# Editing a nanobody against a DEAD/DEAH box helicase

The target is a DEAD/DEAH box helicase family protein from Streptomyces.

Target sequence: MAVKLRDHQIEAVDAIVRGFDIPPGGIPFNGLRGQVHAACGTGKTIIAAASAKRLVPKGRILVLVPTLDLLAQTVKAWHDAGHKGPAVAVCSLQDDPELWNLKVRSTTNPVQLALWHGTGPVTIYATYASLPVLAEAFEGAYGQKLDPVDLACVDEAHRTSGSMGKAWADIHDQTVIPAYRRLYLTATPR

Starting nanobody, numbered sequentially along the chain: QVQLVESGGGLVQAGGSLRLSCGASGTSIRFDIMGWYRQASGKQRELVASIFGRYSTYYADSVKGRFTISRDNAKNTVYLQMNSLKPEDTAVYYCKAVNFKRRGNDEYWGQGTQVTVSS

Co-folded model of the target and the binder:
Amino acid sequence: MAVKLRDHQIEAVDAIVRGFDIPPGGIPFNGLRGQVHAACGTGKTIIAAASAKRLVPKGRILVLVPTLDLLAQTVKAWHDAGHKGPAVAVCSLQDDPELWNLKVRSTTNPVQLALWHGTGPVTIYATYASLPVLAEAFEGAYGQKLDPVDLACVDEAHRTSGSMGKAWADIHDQTVIPAYRRLYLTATPR
Amino acid sequence: QVQLVESGGGLVQAGGSLRLSCGASGTSIRFDIMGWYRQASGKQRELVASIFGRYSTYYADSVKGRFTISRDNAKNTVYLQMNSLKPEDTAVYYCKAVNFKRRGNDEYWGQGTQVTVSS
Repeated sequence: MAVKLRDHQIEAVDAIVRGFDIPPGGIPFNGLRGQVHAACGTGKTIIAAASAKRLVPKGRILVLVPTLDLLAQTVKAWHDAGHKGPAVAVCSLQDDPELWNLKVRSTTNPVQLALWHGTGPVTIYATYASLPVLAEAFEGAYGQKLDPVDLACVDEAHRTSGSMGKAWADIHDQTVIPAYRRLYLTATPR
Repeated sequence: QVQLVESGGGLVQAGGSLRLSCGASGTSIRFDIMGWYRQASGKQRELVASIFGRYSTYYADSVKGRFTISRDNAKNTVYLQMNSLKPEDTAVYYCKAVNFKRRGNDEYWGQGTQVTVSS
């Protein structure tokens, strides 16, 4: 099944893809970063999934969401938008009908995550609460680690900034969550 | 010590092809980023192409469609296939490799290999 984009969504995807052009000085140490500010109900998740297909037609994607409820919805939405390759959920969900129907395994074990998906193409869906699991998997242990991702999408990114977001500050830290590109999605109007 | 050694440069006529290679010694760790830069006489060094991990590539607009970067993950080797060469491609080509580290990146440069494209 293919998701059809509306005109404003197509424009947003085009702008996002252009926003990840390499600057004249090359790729910065912390990777490329971009933001999307969208009103609620404008299809922010679909815009992110479509942008990810264009930026990373084959590769490694991390999708971070704040809650378990949003994770299940996001897995479904990204699958419907064409992300049908290998996928894994890093979360405490058990017996979730959406994950079961989409045959997406879940884990909270960083060694297992690295063994399953250390180097190959994958979409990794994770909650913010799973950041310690991700950090440990990227750090590596027992000769196994996650390679950096080609794109990290941070949904509801306004929850990760300021003093209230200090617990989730590691999302932004290249030495903890290494990503060549970061796309931040917020629901706040600008 | 990590050493990067470029090879494959030389003199070629416009429209010709060259394949640059850059091999790494002194490490078995797979680099996170590998890439090619070039510096023409009297100009700043500029990015030509990069490969990030295994799947993401980037090309300068001036070389898109003509140059292809690839890597052999087993050998820590990066390649630059250069087709349809033009005199403006004349430069010293440098290999760069990067590892992400907790306290900043380790960056390594090769010594460079001359590419000269005659009209």

All structures and binding outcomes here are computed predictions, not measurements.

## Trial 1

Binder Tyr55, in CDR2, rests against target Lys58, Gly59, Arg60, Gly120 and Pro121 and hydrogen bonds to the Thr119 backbone. What does Y55N do?

Prediction: The edit is predicted to be harmless, and the starting design remains the baseline, the best design so far. Asn55 makes no lasting contact, the pose shifts, and binder Ser56 loses its hydrogen bond to target Asp150. Binder Arg54 moves onto target Gly59, Arg60 and Gly120, which may compensate for the missing ring.

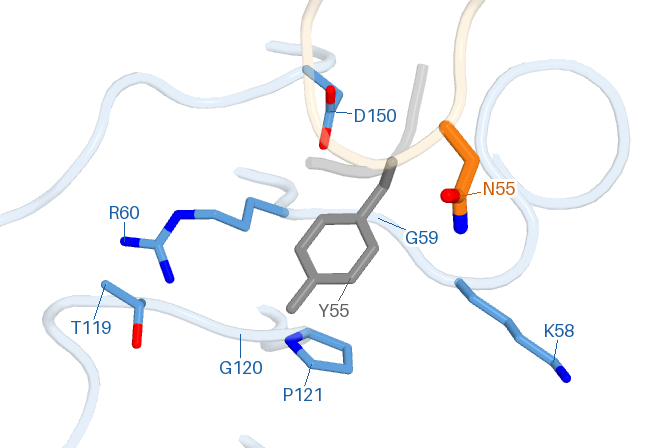
Y55N beside target Lys58 to Arg60 and Thr119 to Pro121, with the old side chain gray, the new one orange and target residues blue. Only one of the repeated predictions is pictured each time, with dashes for its possible hydrogen bonds; the text goes by what most predictions agree on, which may be fewer bonds.

## Trial 2

In CDR3, binder Phe100 lies against target Tyr180. How does adding a hydroxyl through F100Y affect binding?

Prediction: Predicted affinity is higher, and F100Y joins the baseline. Tyr100 keeps the contact with target Tyr180 and also reaches Phe29, so the gain probably comes from covering more aromatic surface.

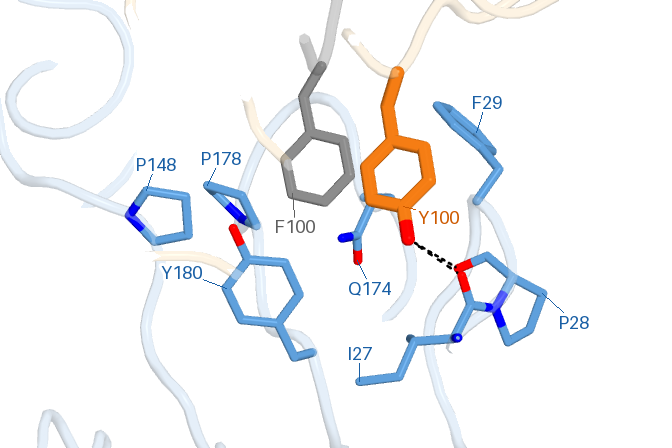
F100Y with target residues including Phe29, Pro178 and Tyr180.

## Trial 3

Binder Arg30, in CDR1, forms a salt bridge with target Asp147 near the like-charged Lys145. Binder Arg54, in CDR2, also pairs with target Asp147 and touches Thr119. What follows from R30K+R54Q?

Prediction: Predicted affinity is about the same, and the baseline stays. Lys30 preserves the salt bridge, while Gln54 finds no stable partner, suggesting that the contacts of Arg54 are dispensable in this setting.

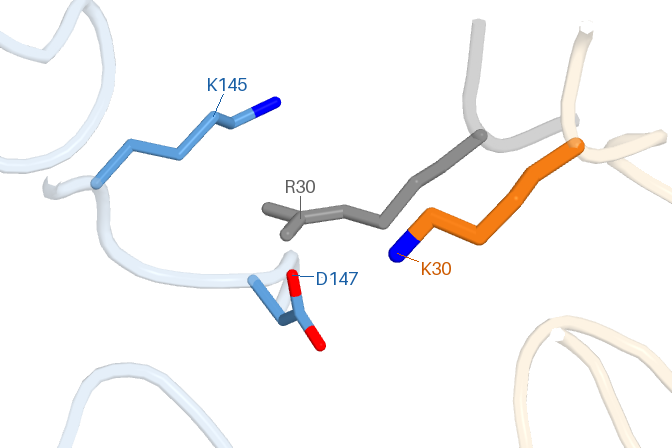
R30K near target Lys145 and Asp147.

## Trial 4

In the baseline, binder Tyr55 covers target Lys58, Gly59, Arg60, Pro121 and Asp150. How does Y55S fare?

Prediction: The modelled interaction gets weaker, so Tyr55 stays. Ser55 has no persistent contact, and binder Gly53 loses its backbone hydrogen bond to target Tyr180. Ring loss alone cannot explain this, since asparagine is tolerated. The difference may be that binder Arg54 does not take over the vacated patch here.

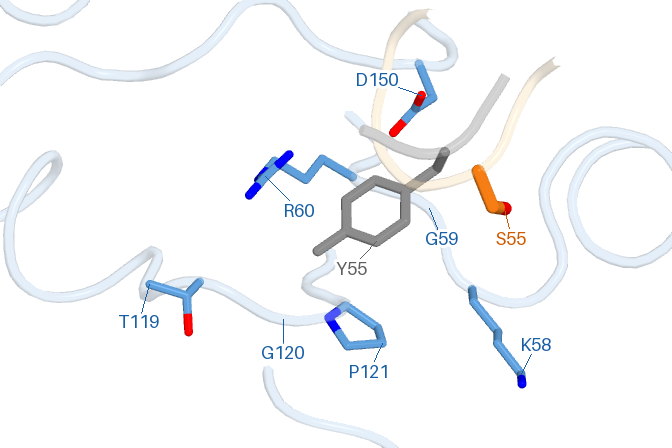
Y55S with target Lys58 to Arg60, Pro121 and Asp150.

## Trial 5

The backbone of binder Gly53, in CDR2, hydrogen bonds to target Tyr180, while binder Tyr100 contacts target Phe29 and Tyr180. What is the effect of G53Y+Y100R?

Prediction: The predicted loss is large, and neither edit is kept. The binder can no longer be placed reliably, so there are no new contacts to interpret. A ring replacing glycine may crowd the loop, and arginine may suit the aromatic patch poorly, but the effects cannot be separated.

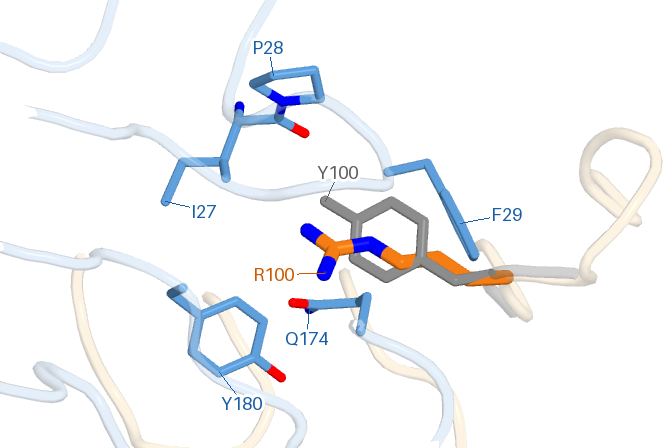
Y100R laid onto the earlier design's pose, near target Ile27, Phe29 and Tyr180.

## Trial 6

Binder Arg30 pairs with target Asp147, and binder Tyr55 lies along target Lys58 to Arg60. What happens with R30S+Y55D?

Prediction: The modelled interaction is essentially unchanged, and the baseline stands. Ser30 gives up the salt bridge, while Asp55 touches target Lys58 and hydrogen bonds to its backbone. Binder Arg54 gains contact with target Lys58 and Gly59 and a backbone hydrogen bond to Asp150. These additions may offset the losses, which include the hydrogen bonds from binder Gly53 to target Tyr180 and from binder Ser56 to target Asp150.

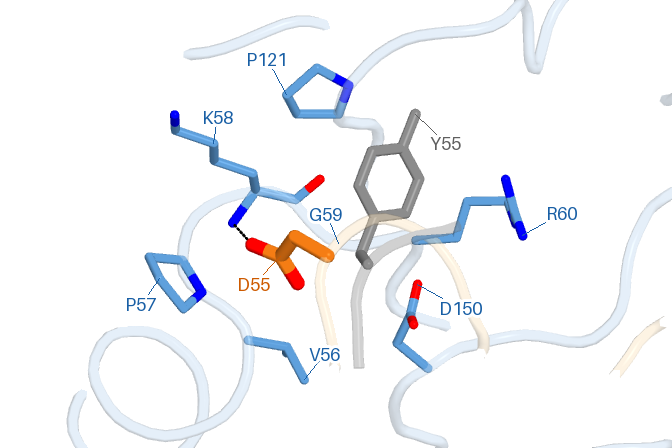
Y55D alongside target Val56 to Arg60, Pro121 and Asp150.

## Trial 7

In CDR3, binder Lys101 has no regular target partner, and binder Arg102 only grazes target Thr175. What does K101R+R102K change?

Prediction: The swap is predicted to be harmless but is not adopted. Arg101 remains unengaged and Lys102 still just brushes target Thr175, as seems reasonable for charge-preserving edits at the edge of an interface.

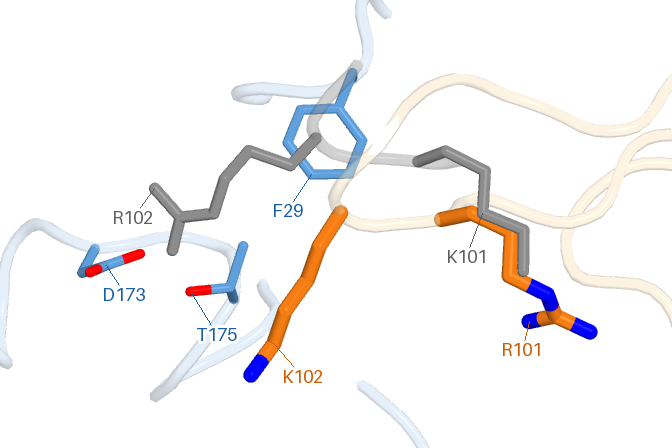
K101R+R102K with target Phe29, Asp173 and Thr175.

## Trial 8

In CDR2, binder Ser56 hydrogen bonds to target Asp150 and Arg181, and binder Tyr58 lies across target Ile22, Pro23 and Pro24. How does S56N+Y58I compare with the baseline?

Prediction: Predicted affinity is lower, and both edits are dropped. Asn56 touches target Asp150 without the serine's hydrogen bonds, and Ile58 reaches only target Ile22. Either the lost polar bonds or the lost proline contacts could be responsible.

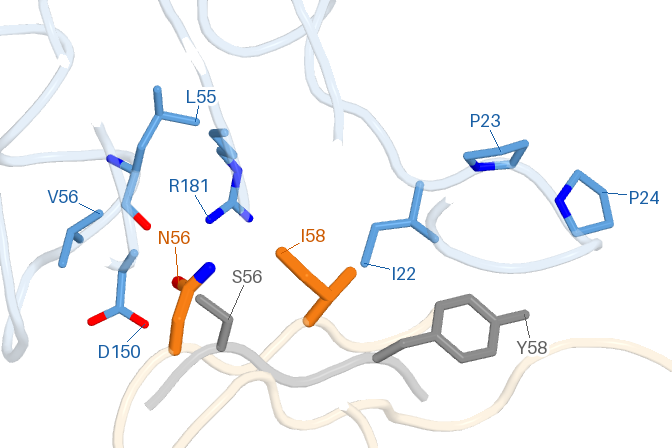
S56N+Y58I near target Ile22 to Pro24, Asp150 and Arg181.

## Trial 9

What does Y58L do by itself, replacing the binder ring that spans target Ile22, Pro23 and Pro24?

Prediction: The modelled interaction gets much weaker, so Tyr58 is retained. Like isoleucine, leucine contacts target Ile22 but misses the prolines. Aromatic faces stack well against proline rings, which suggests that this site needs the reach and flat shape of tyrosine as well as hydrophobicity. The contacts do not explain why the loss exceeds that in trial 8.

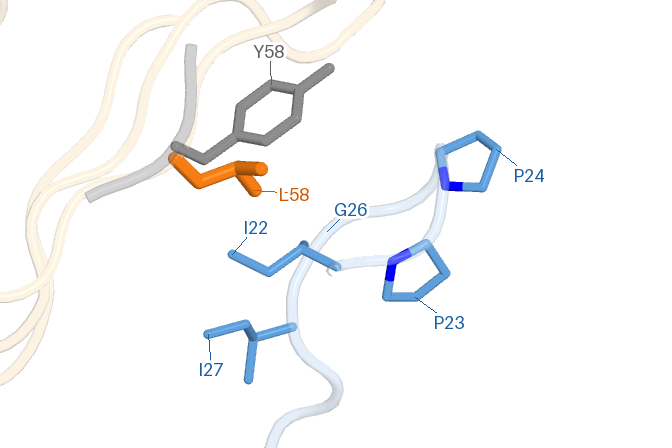
Y58L beside target Ile22, Pro23, Pro24, Gly26 and Ile27.

## Trial 10

Binder Gly53 bonds through its backbone to target Tyr180, whereas binder Lys101 has no settled contact. What results from G53I+K101I?

Prediction: Predicted affinity is far lower, and the baseline is unchanged. No dependable binding arrangement emerges. Gly53 is the likelier source, because branched isoleucine adds bulk and restricts the backbone at a contact point, although K101I is not ruled out.

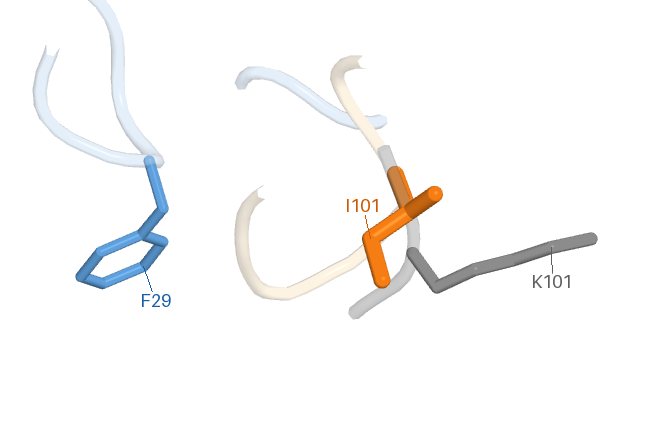
K101I with target Phe29.

## Trial 11

Binder Gly53 meets target Tyr180, and nearby binder Tyr55 covers the patch around target Gly59. How does the design respond to G53Y+Y55Q?

Prediction: The pair is predicted to be very harmful and is discarded. The binder's position becomes uncertain. Every replacement of Gly53 has now accompanied a large loss, hinting that the loop needs glycine's small size or flexibility, though none is tested alone.

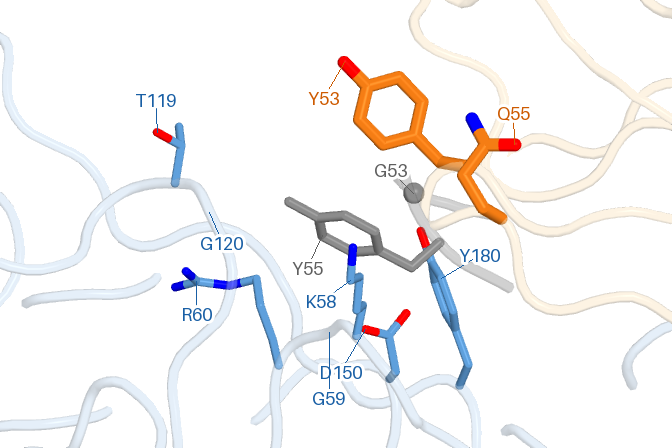
G53Y+Y55Q among target Lys58 to Arg60, Asp150 and Tyr180.

## Trial 12

Binder Ser56 hydrogen bonds to target Asp150 and Arg181, while binder Arg102 skims target Thr175. What comes of S56E+R102K?

Prediction: A large predicted loss leaves the baseline in place. The complex has no well-defined geometry. Because R102K is tolerated in trial 7, suspicion falls on Glu56, which would put a longer, negatively charged side chain beside target Asp150.

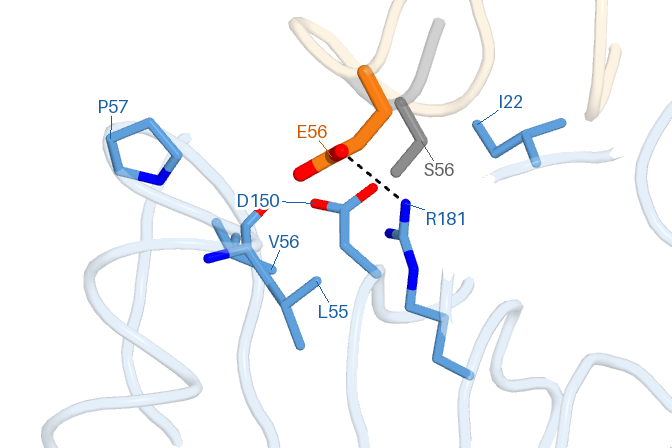
S56E with target residues including Ile22, Asp150 and Arg181.

## Trial 13

Binder Tyr58 contacts target Ile22 to Pro24, and binder Tyr100 contacts target Phe29 and Tyr180. What does Y58E+Y100L do?

Prediction: The modelled interaction gets far weaker, and neither edit carries forward. No trustworthy placement is found. Trial 9 suggests that removing the Tyr58 ring could be enough, and glutamate is a poor chemical match for that nonpolar patch. The share due to Leu100 is unknown.

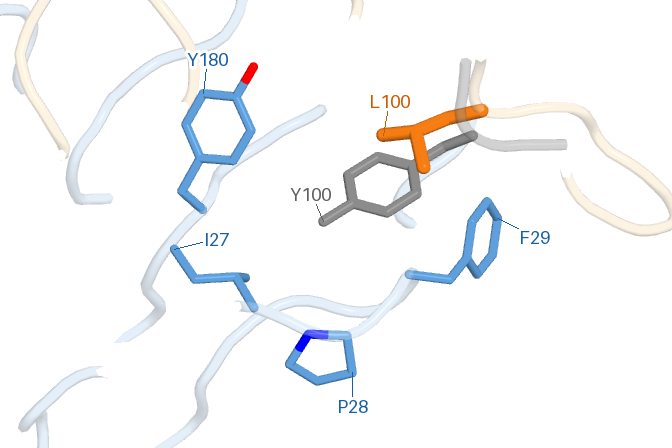
Y100L laid onto the earlier design's pose, beside target Ile27, Pro28, Phe29 and Tyr180.

## Trial 14

Binder Ile33, in CDR1, has no consistent target contact, while binder Tyr55 rests on target Lys58 to Arg60, Pro121 and Asp150. How does I33Y+Y55A fare?

Prediction: Predicted affinity is much lower, so the baseline holds. The binder cannot be positioned with confidence, leaving the cause open. Alanine would give up most of the ring's packing, and a bulkier residue at binder position 33 might disturb neighbouring loops.

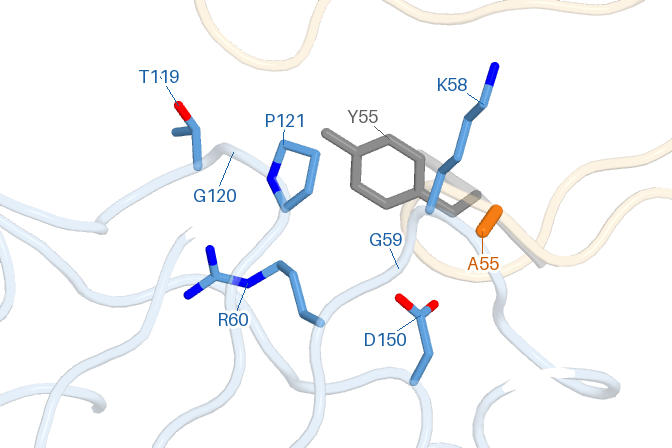
Y55A near target Lys58 to Arg60, Thr119 to Pro121 and Asp150.

## Trial 15

Binder Arg30 pairs with target Asp147 close to Lys145. Binder Phe52, in CDR2, sits against target Gly26, Ile27 and Tyr180. What is the effect of R30D+F52Y?

Prediction: The predicted gain is large, and both edits enter the baseline. Tyr52 keeps the ring's contacts, adds target Ile22 and hydrogen bonds to the Ile27 backbone. Asp30 trades the salt bridge for a like-charge approach to target Asp147, and binder Arg54 leaves target Thr119. The chemistry points to Tyr52 as the source of the gain, but this pair alone cannot establish that.

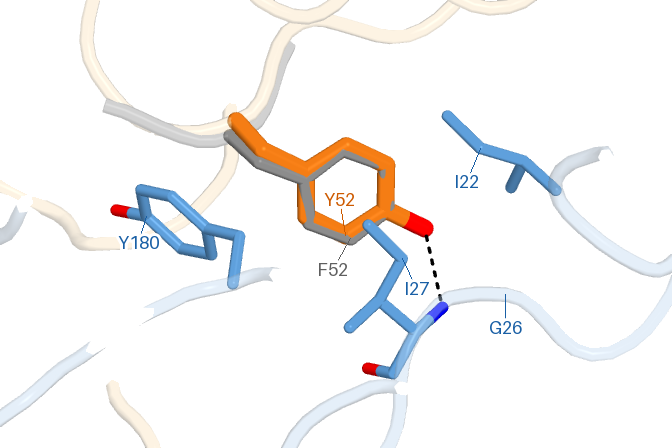
F52Y among target Ile22, Gly26, Ile27 and Tyr180.

## Trial 16

Binder Tyr52 now touches target Ile22, Gly26, Ile27 and Tyr180 and bonds to the Ile27 backbone. With binder Asp30 still present, what does Y52F do?

Prediction: The reversal is predicted to be very harmful, and Tyr52 stays. Phe52 still contacts target Ile22, Ile27 and Tyr180 but loses Gly26 and the hydrogen bond. The loss occurs even though binder Asp30 no longer sits close to target Asp147. This edit isolates the hydroxyl, which probably anchors the ring to the target's loop.

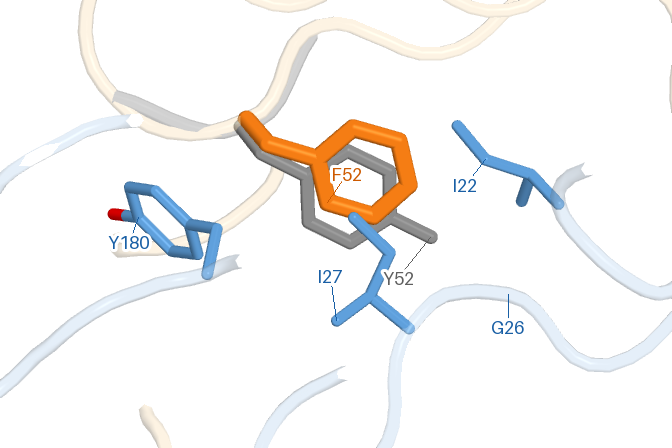
Y52F with target Ile22, Gly26, Ile27 and Tyr180.

## Trial 17

In CDR1, binder Asp30 lies near the like-charged target Asp147, and binder Asp32 makes a backbone hydrogen bond to target Tyr180. What follows from D30R+D32Y?

Prediction: The modelled interaction gets stronger, and both edits are kept. Arg30 restores the salt bridge to target Asp147 and hydrogen bonds to the Lys145 backbone, while Tyr32 has no lasting contact. Binder Phe31 now touches target Lys145, and binder Lys101 gains a salt bridge to target Glu139 and a hydrogen bond to the Thr175 backbone. Binder Tyr100 leaves target Phe29. Better charge pairing and rearranged loops may both contribute, so neither edit takes sole credit.

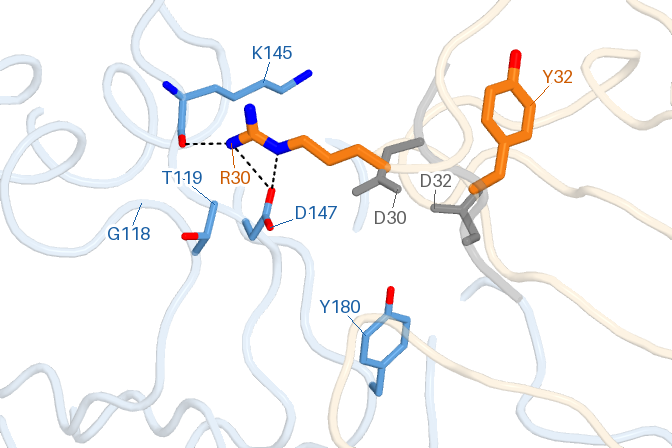
D30R+D32Y near target Thr119, Lys145, Asp147 and Tyr180.

## The final design and what the target wants

The best design comes from trial 17. It carries D32Y+F52Y+F100Y relative to the start, and its predicted affinity is far higher, with a confidently modelled interface.

Final sequence: QVQLVESGGGLVQAGGSLRLSCGASGTSIRFYIMGWYRQASGKQRELVASIYGRYSTYYADSVKGRFTISRDNAKNTVYLQMNSLKPEDTAVYYCKAVNYKRRGNDEYWGQGTQVTVSS

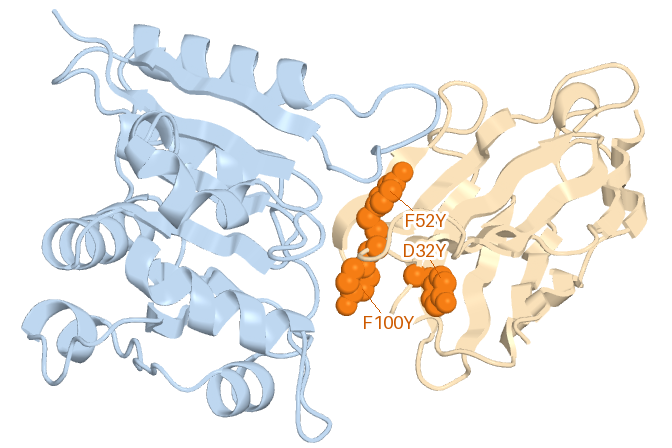
The whole final complex, with the target pale blue, the binder pale orange and side chains that differ from the start as orange spheres.

The predictions favor an interface built around the binder's CDR2. The clearest preference is tyrosine at position 52, with its ring against target Ile27 and Tyr180 and its hydroxyl bonded to the Ile27 backbone. Binder position 58 appears to need an aromatic ring over target Ile22 and Pro24. Paired edits also support, less directly, glycine at binder position 53 and a small hydrogen-bonding serine at 56, facing target Asp150 and Arg181.

Beyond CDR2, tyrosine is favored over phenylalanine at binder position 100, although its partners shift to target Pro148 and Pro178 in the final design. That design also pairs binder Arg30 and Lys101 with target Asp147 and Glu139, respectively, but the separate value of these charges, like that of binder Tyr32, is unresolved. Binder position 55 accepts some polar replacements, apparently when neighbouring Arg54 fills in.

The predictions argue against removing the hydroxyl at binder position 52, using aliphatic side chains at 58 or placing serine at 55. More tentatively, they disfavor bulk at 53 and longer or acidic side chains at 56.